The target is general odorant-binding protein 68-like from Uranotaenia lowii.

Target sequence: MLTNVVLSLLPLVVLANEKECINLRDYVNEDEKCCSMPLGLPEESFGACVKSAEQQVPDKNMDSLLDCAYECYFKGLGIVTGTTVQMDKIKKYMEKLEGNARILNILAWEACDQSKSTLLKAVKWQTHKCNTFPRKMQDCVELVIDRNCPPNHFDDKREICRKLRSGLPPCYATDQNRS

Starting minibinder: MKKSLKELLKEIEGMSKEEKRKALFEYFRKNYVPGFSTYLELYLSDDPEELLEVFEEANKYAKKKLKKK

Every structure and outcome here is a computer prediction, and none comes from a laboratory measurement.

Q: Is the binder mutant K6→A + D47→N + Y61→Q predicted to strengthen or weaken binding?

A: It is predicted to strengthen it. In a binder loop, N47 still rests against target K124 and adds a hydrogen bond to the backbone of target A122. An amide can donate such a bond, whereas a charged aspartate cannot. Binder position 6 remains peripheral, and Q61 gives up most of the tyrosine's packing on target A111 and Q114. The new bond may explain the gain, but no mutation is isolated. This mutant becomes the baseline, the design on which further mutations are made.

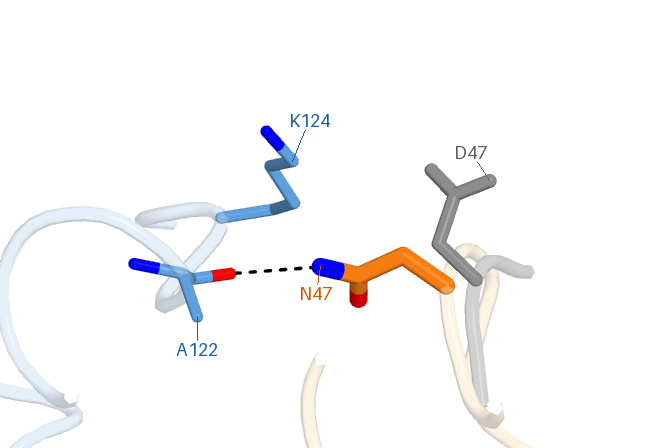
Binder D47→N beside target A122 and K124, with the old side chain gray, the new one orange and target residues blue. Dashes in these pictures mark polar contacts in a single prediction; the text counts only contacts that most of the models share.

Q: What does A6→P + F36→N + Y43→H do to affinity?

A: It sharply lowers predicted affinity, and the binder can no longer be placed reliably. In the baseline, which stays, the binder's loop residue F36 lies against target L66, while its A6 and Y43 only graze the target. Asparagine may forfeit that hydrophobic contact, and proline may distort helix 1.

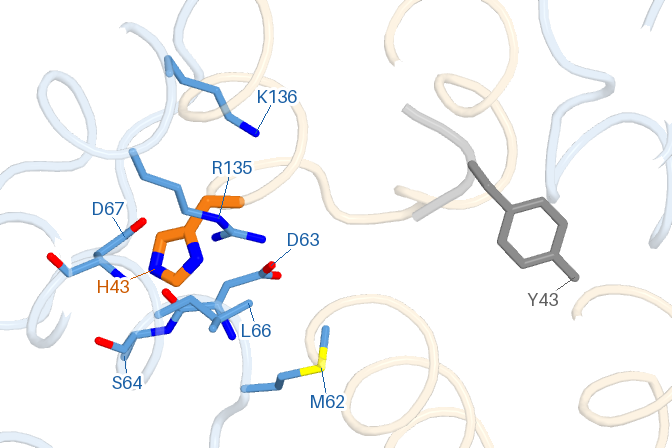
Binder Y43→H laid onto the baseline pose, near target M62, D63, L66 and R135.

Q: Does L42→F + N47→D + N59→D gain or lose affinity compared with the baseline?

A: It is predicted to lose a great deal, with no dependable bound arrangement, and is dropped. In the baseline, binder L42 meets target P170, binder N47 bonds to target A122, and binder N59 lies along target R147 while hydrogen bonding to N148. Phenylalanine may crowd the first site, and both aspartates remove hydrogen bond donors.

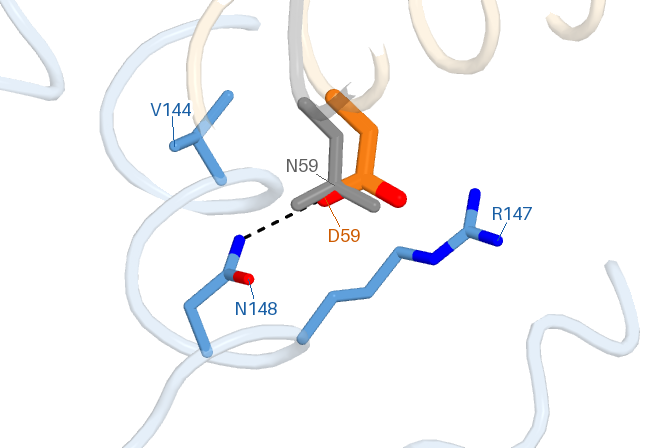
Binder N59→D with target V144, R147 and N148.

Q: Would you expect S4→Y + N47→M + A62→N to destabilise the complex?

A: Yes, the modelled complex is greatly destabilised and its geometry is uncertain, so the baseline stands. Methionine cannot keep binder N47's hydrogen bond to target A122. Tyrosine adds bulk where binder S4 meets target N29, and asparagine puts a polar group on helix 4 near the target's nonpolar L107, A111 and V144. Any of these could be responsible.

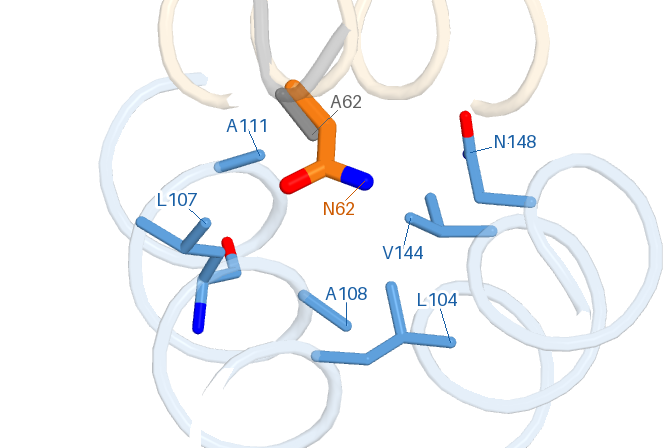
Binder A62→N with target L107, A111, V144 and N148.

Q: Is E56→R a better binder, a worse one or equivalent?

A: It is a far worse binder in the prediction, which finds no convincing placement. On binder helix 4, E56 touches target L143 and forms a salt bridge with target R147. Arginine probably turns that attraction into repulsion. The glutamate is kept.

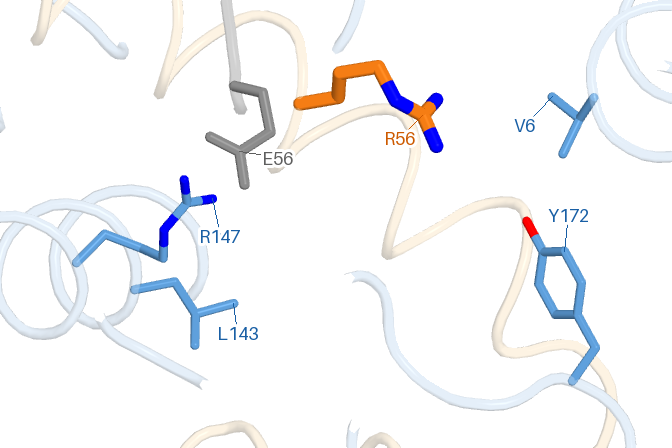
Binder E56→R with target L143, R147 and Y172.

Q: What is the effect of V33→E + Y39→F + A58→G on binding?

A: The computed effect is strongly negative, with no trustworthy pose, and the baseline is retained. Binder Y39, on helix 3, sits among target I22, L143, L164, P169 and P170 and hydrogen bonds to target R147 and the L168 backbone. Phenylalanine lacks its hydroxyl. Glycine removes binder A58's methyl from target A111 and C112 and may loosen helix 4, while binder E33 brings charge near target F46. Their effects cannot be separated.

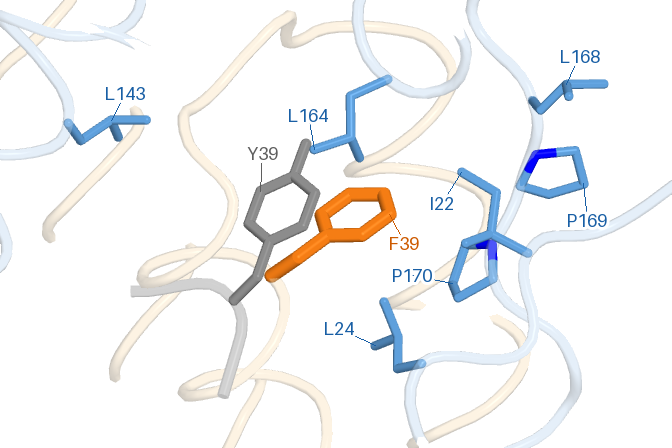
Binder Y39→F among target I22, L143, L164, L168 and P170.

Q: Is E18→T predicted to strengthen or weaken binding?

A: Neither; predicted binding stays about the same. This position on binder helix 2 makes no lasting contact with the target as either residue, which probably explains the indifference. The baseline keeps E18.

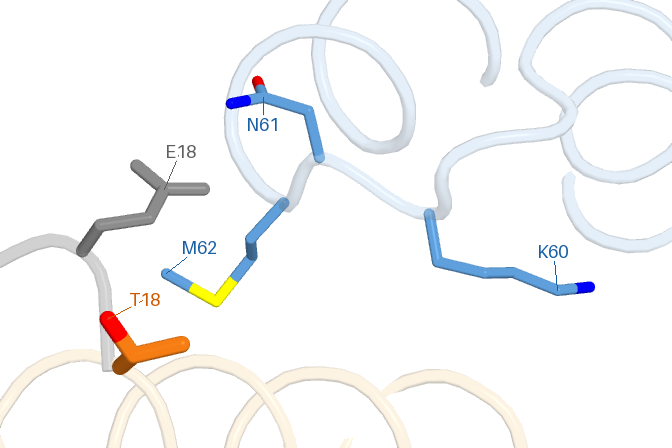
Binder E18→T with target K60, N61 and M62.

Q: What does Y32→P do to affinity?

A: It greatly raises predicted affinity. The tyrosine, in the loop after binder helix 2, has no consistent partner, whereas proline settles against target G47 and V50. Its compact nonpolar ring seems to suit this surface and may also stiffen the loop. Elsewhere, binder K10 gains contact with target R25 and binder K17 with target A173, although binder Y39 loses its hydrogen bond to target R147. This mutant becomes the baseline.

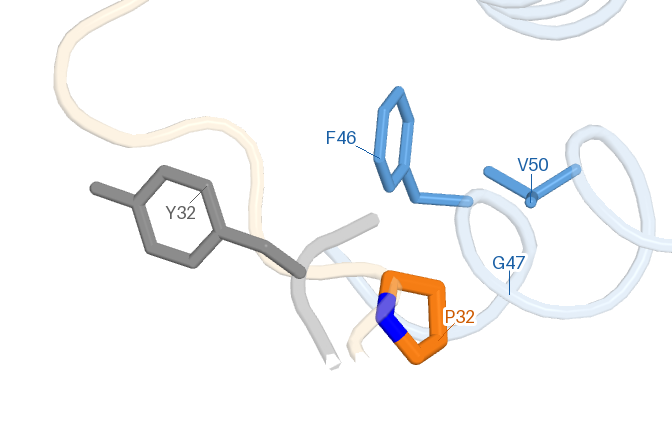
Binder Y32→P beside target F46, G47 and V50, with the earlier binder laid onto the mutant's pose.

Q: Does Y39→F on its own gain or lose affinity?

A: It loses much of its predicted affinity, so the tyrosine stays. Binder F39 keeps the packing on target Y27, L164 and P170 and even adds I22, so the local contacts do not explain the loss. The hydroxyl appears to matter even without its bond to target R147, perhaps by influencing how the binder sits, since distant contacts such as binder L9 with target R25 disappear.

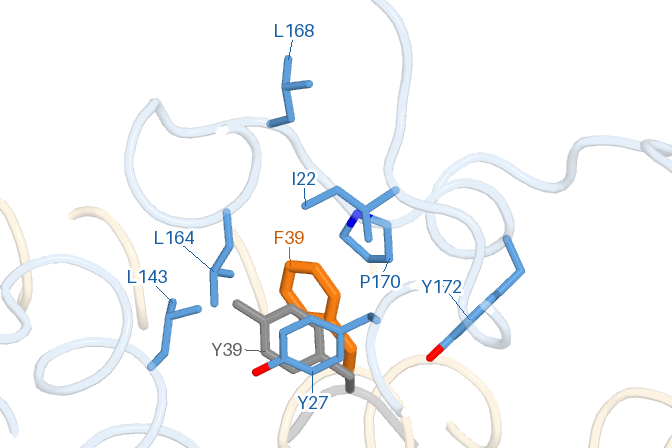
Binder Y39→F with target I22, Y27, L164 and P170.

Q: Would you expect A6→E + S37→D + Q61→Y to destabilise the complex?

A: Yes, it is predicted to be much less stable. Binder S37, on helix 3, hydrogen bonds to target R135, D139 and E142. Aspartate loses these bonds, plausibly because the two acidic target residues repel it. Binder E6 loses alanine's contact with target N29, and the binder shifts. Binder Y61 regains packing on target A111 and Q114, but the combination is discarded.

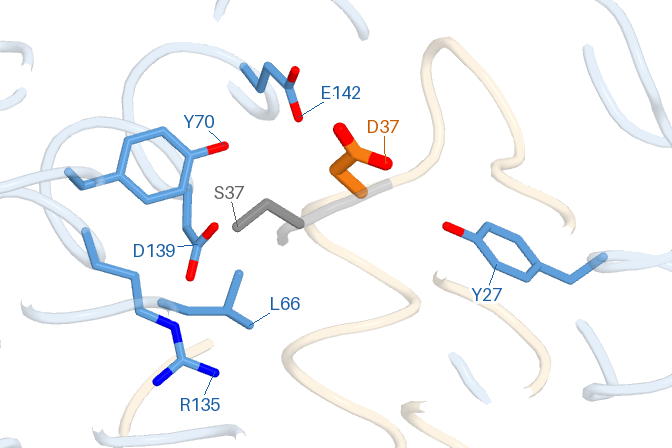
Binder S37→D with target Y27, R135, D139 and E142.

Q: How does L9→V + L24→M + R29→E rate: better, worse or equivalent?

A: It rates far worse in predicted binding and is set aside. On binder helix 1, the shorter V9 reaches target L24 but no longer R25. On helix 2, methionine only brushes target M62, where leucine packed. Binder E29 puts a negative charge beside target E54, which the arginine used to touch. Thinner packing and repulsion may both contribute.

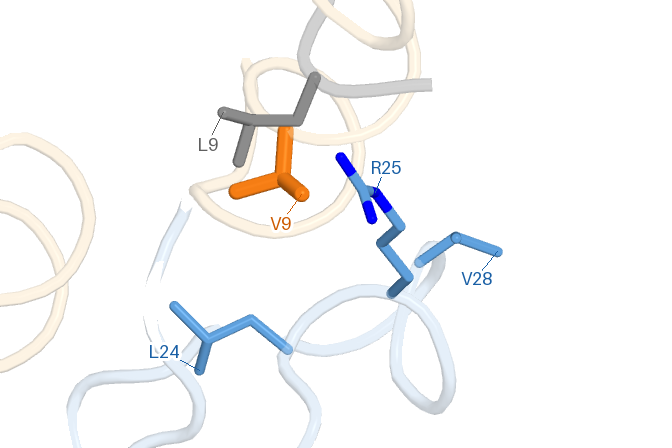
Binder L9→V with target L24, R25 and V28.

Q: What is the effect of G35→Y on binding?

A: Negative, according to the prediction. Binder G35 lies in a loop just within reach of target E142, and tyrosine finds no stable partner there. Binder R21 also loses contact with target N61 and its backbone bond to target M62. Glycine may permit a loop shape that tyrosine disfavors, and it stays in the baseline.

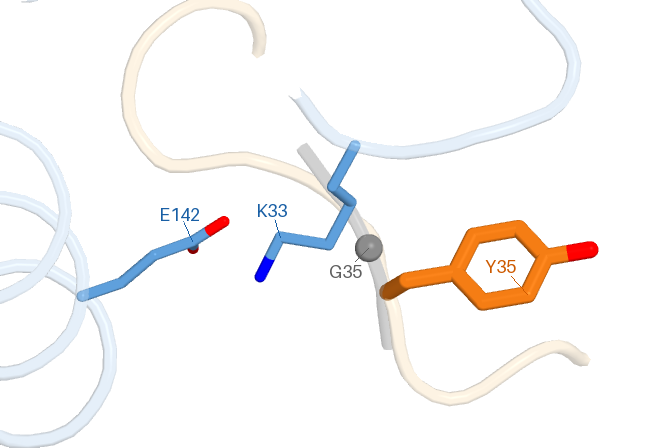
Binder G35→Y with target K33 and E142.

Q: Is R21→Y + F28→M + E41→K predicted to strengthen or weaken binding?

A: It is predicted to weaken it severely. On binder helix 3, K41 trades glutamate's salt bridges with target R135 and K136 for new ones with target D139 and E142. On helix 2, Y21 loses arginine's salt bridge to target D63, and M28 meets target F46 and L66 instead of M62. No single mutation can be blamed, but new salt bridges evidently do not guarantee improvement. The baseline is unchanged.

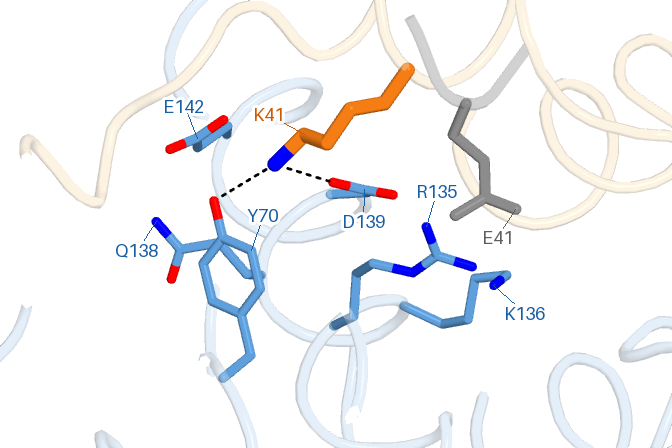
Binder E41→K with target Y70, R135, K136, D139 and E142.

Q: What does F55→D do to affinity?

A: It lowers computed affinity by a wide margin. Binder F55, on helix 4, covers target D139, C140 and L143. Aspartate keeps only L143 of these and pairs with target R147 as the binder moves. That salt bridge apparently cannot replace a large hydrophobic ring, so F55 remains.

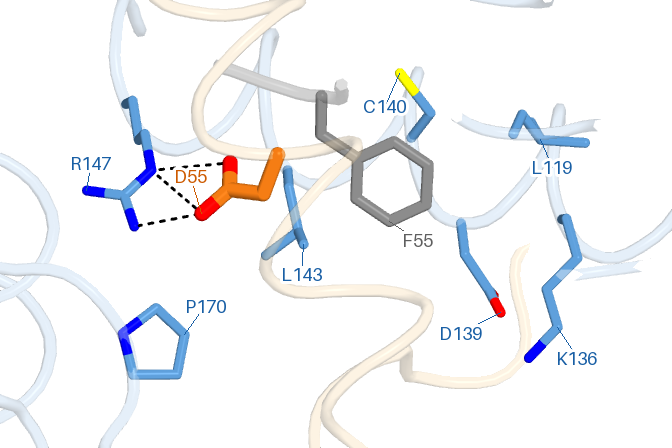
Binder F55→D with target D139, C140, L143 and R147.

Q: Does F25→W gain or lose affinity compared with the baseline?

A: It is predicted to lose heavily and is not kept. Binder F25, on helix 2, nestles among target V57, K60, N61 and L65. Tryptophan keeps L65 but otherwise turns to target V50, E54 and L66, hydrogen bonding to E54. Binder helix 1 meanwhile loses contacts with target L24 and R25, suggesting that the larger ring disturbs the wider fit.

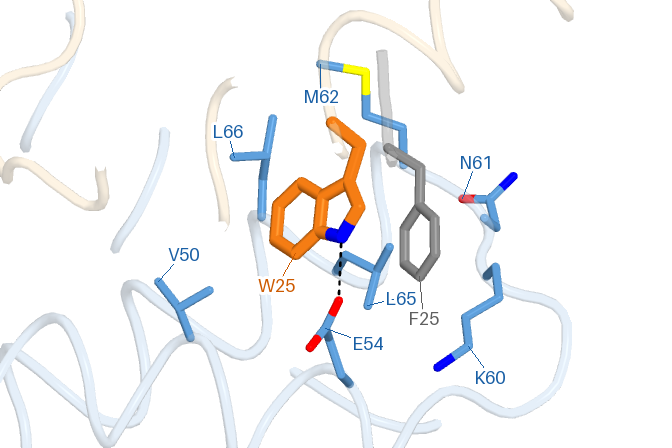
Binder F25→W with target V50, E54, K60, N61, L65 and L66.

The best design carries K6→A + Y32→P + D47→N + Y61→Q. It is predicted to bind far better than the start, with a confidently modelled interface.

Final sequence: MKKSLAELLKEIEGMSKEEKRKALFEYFRKNPVPGFSTYLELYLSDNPEELLEVFEEANKQAKKKLKKK

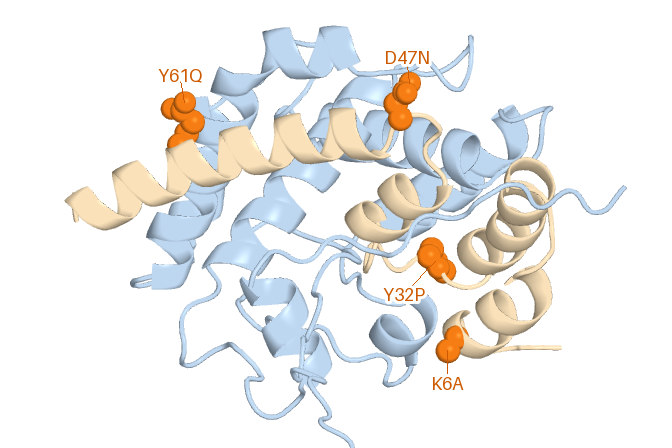
The whole final complex, with the target pale blue, the binder pale orange and side chains that differ from the start as orange spheres.

For this target, the predictions favor a binder loop with proline at 32, against target G47 and V50, and glycine at 35. They favor particular aromatic residues on the binder: F25 against target V57 and L65, Y39 against target L164 and P170, and F55 against target C140 and L143. Binder position 56 does best with an acidic side chain facing target R147, while position 18 tolerates threonine.

Combined mutations give less certain support for the binder's hydrogen-bonding S37, N47 and N59, its leucines at 9 and 24, and its R21 and E41, which pair with target D63 and with target R135 and K136 respectively. The predictions argue against reversing the charge at binder position 56, putting aspartate at 55, removing the hydroxyl at 39, or adding bulk at 25 or 35.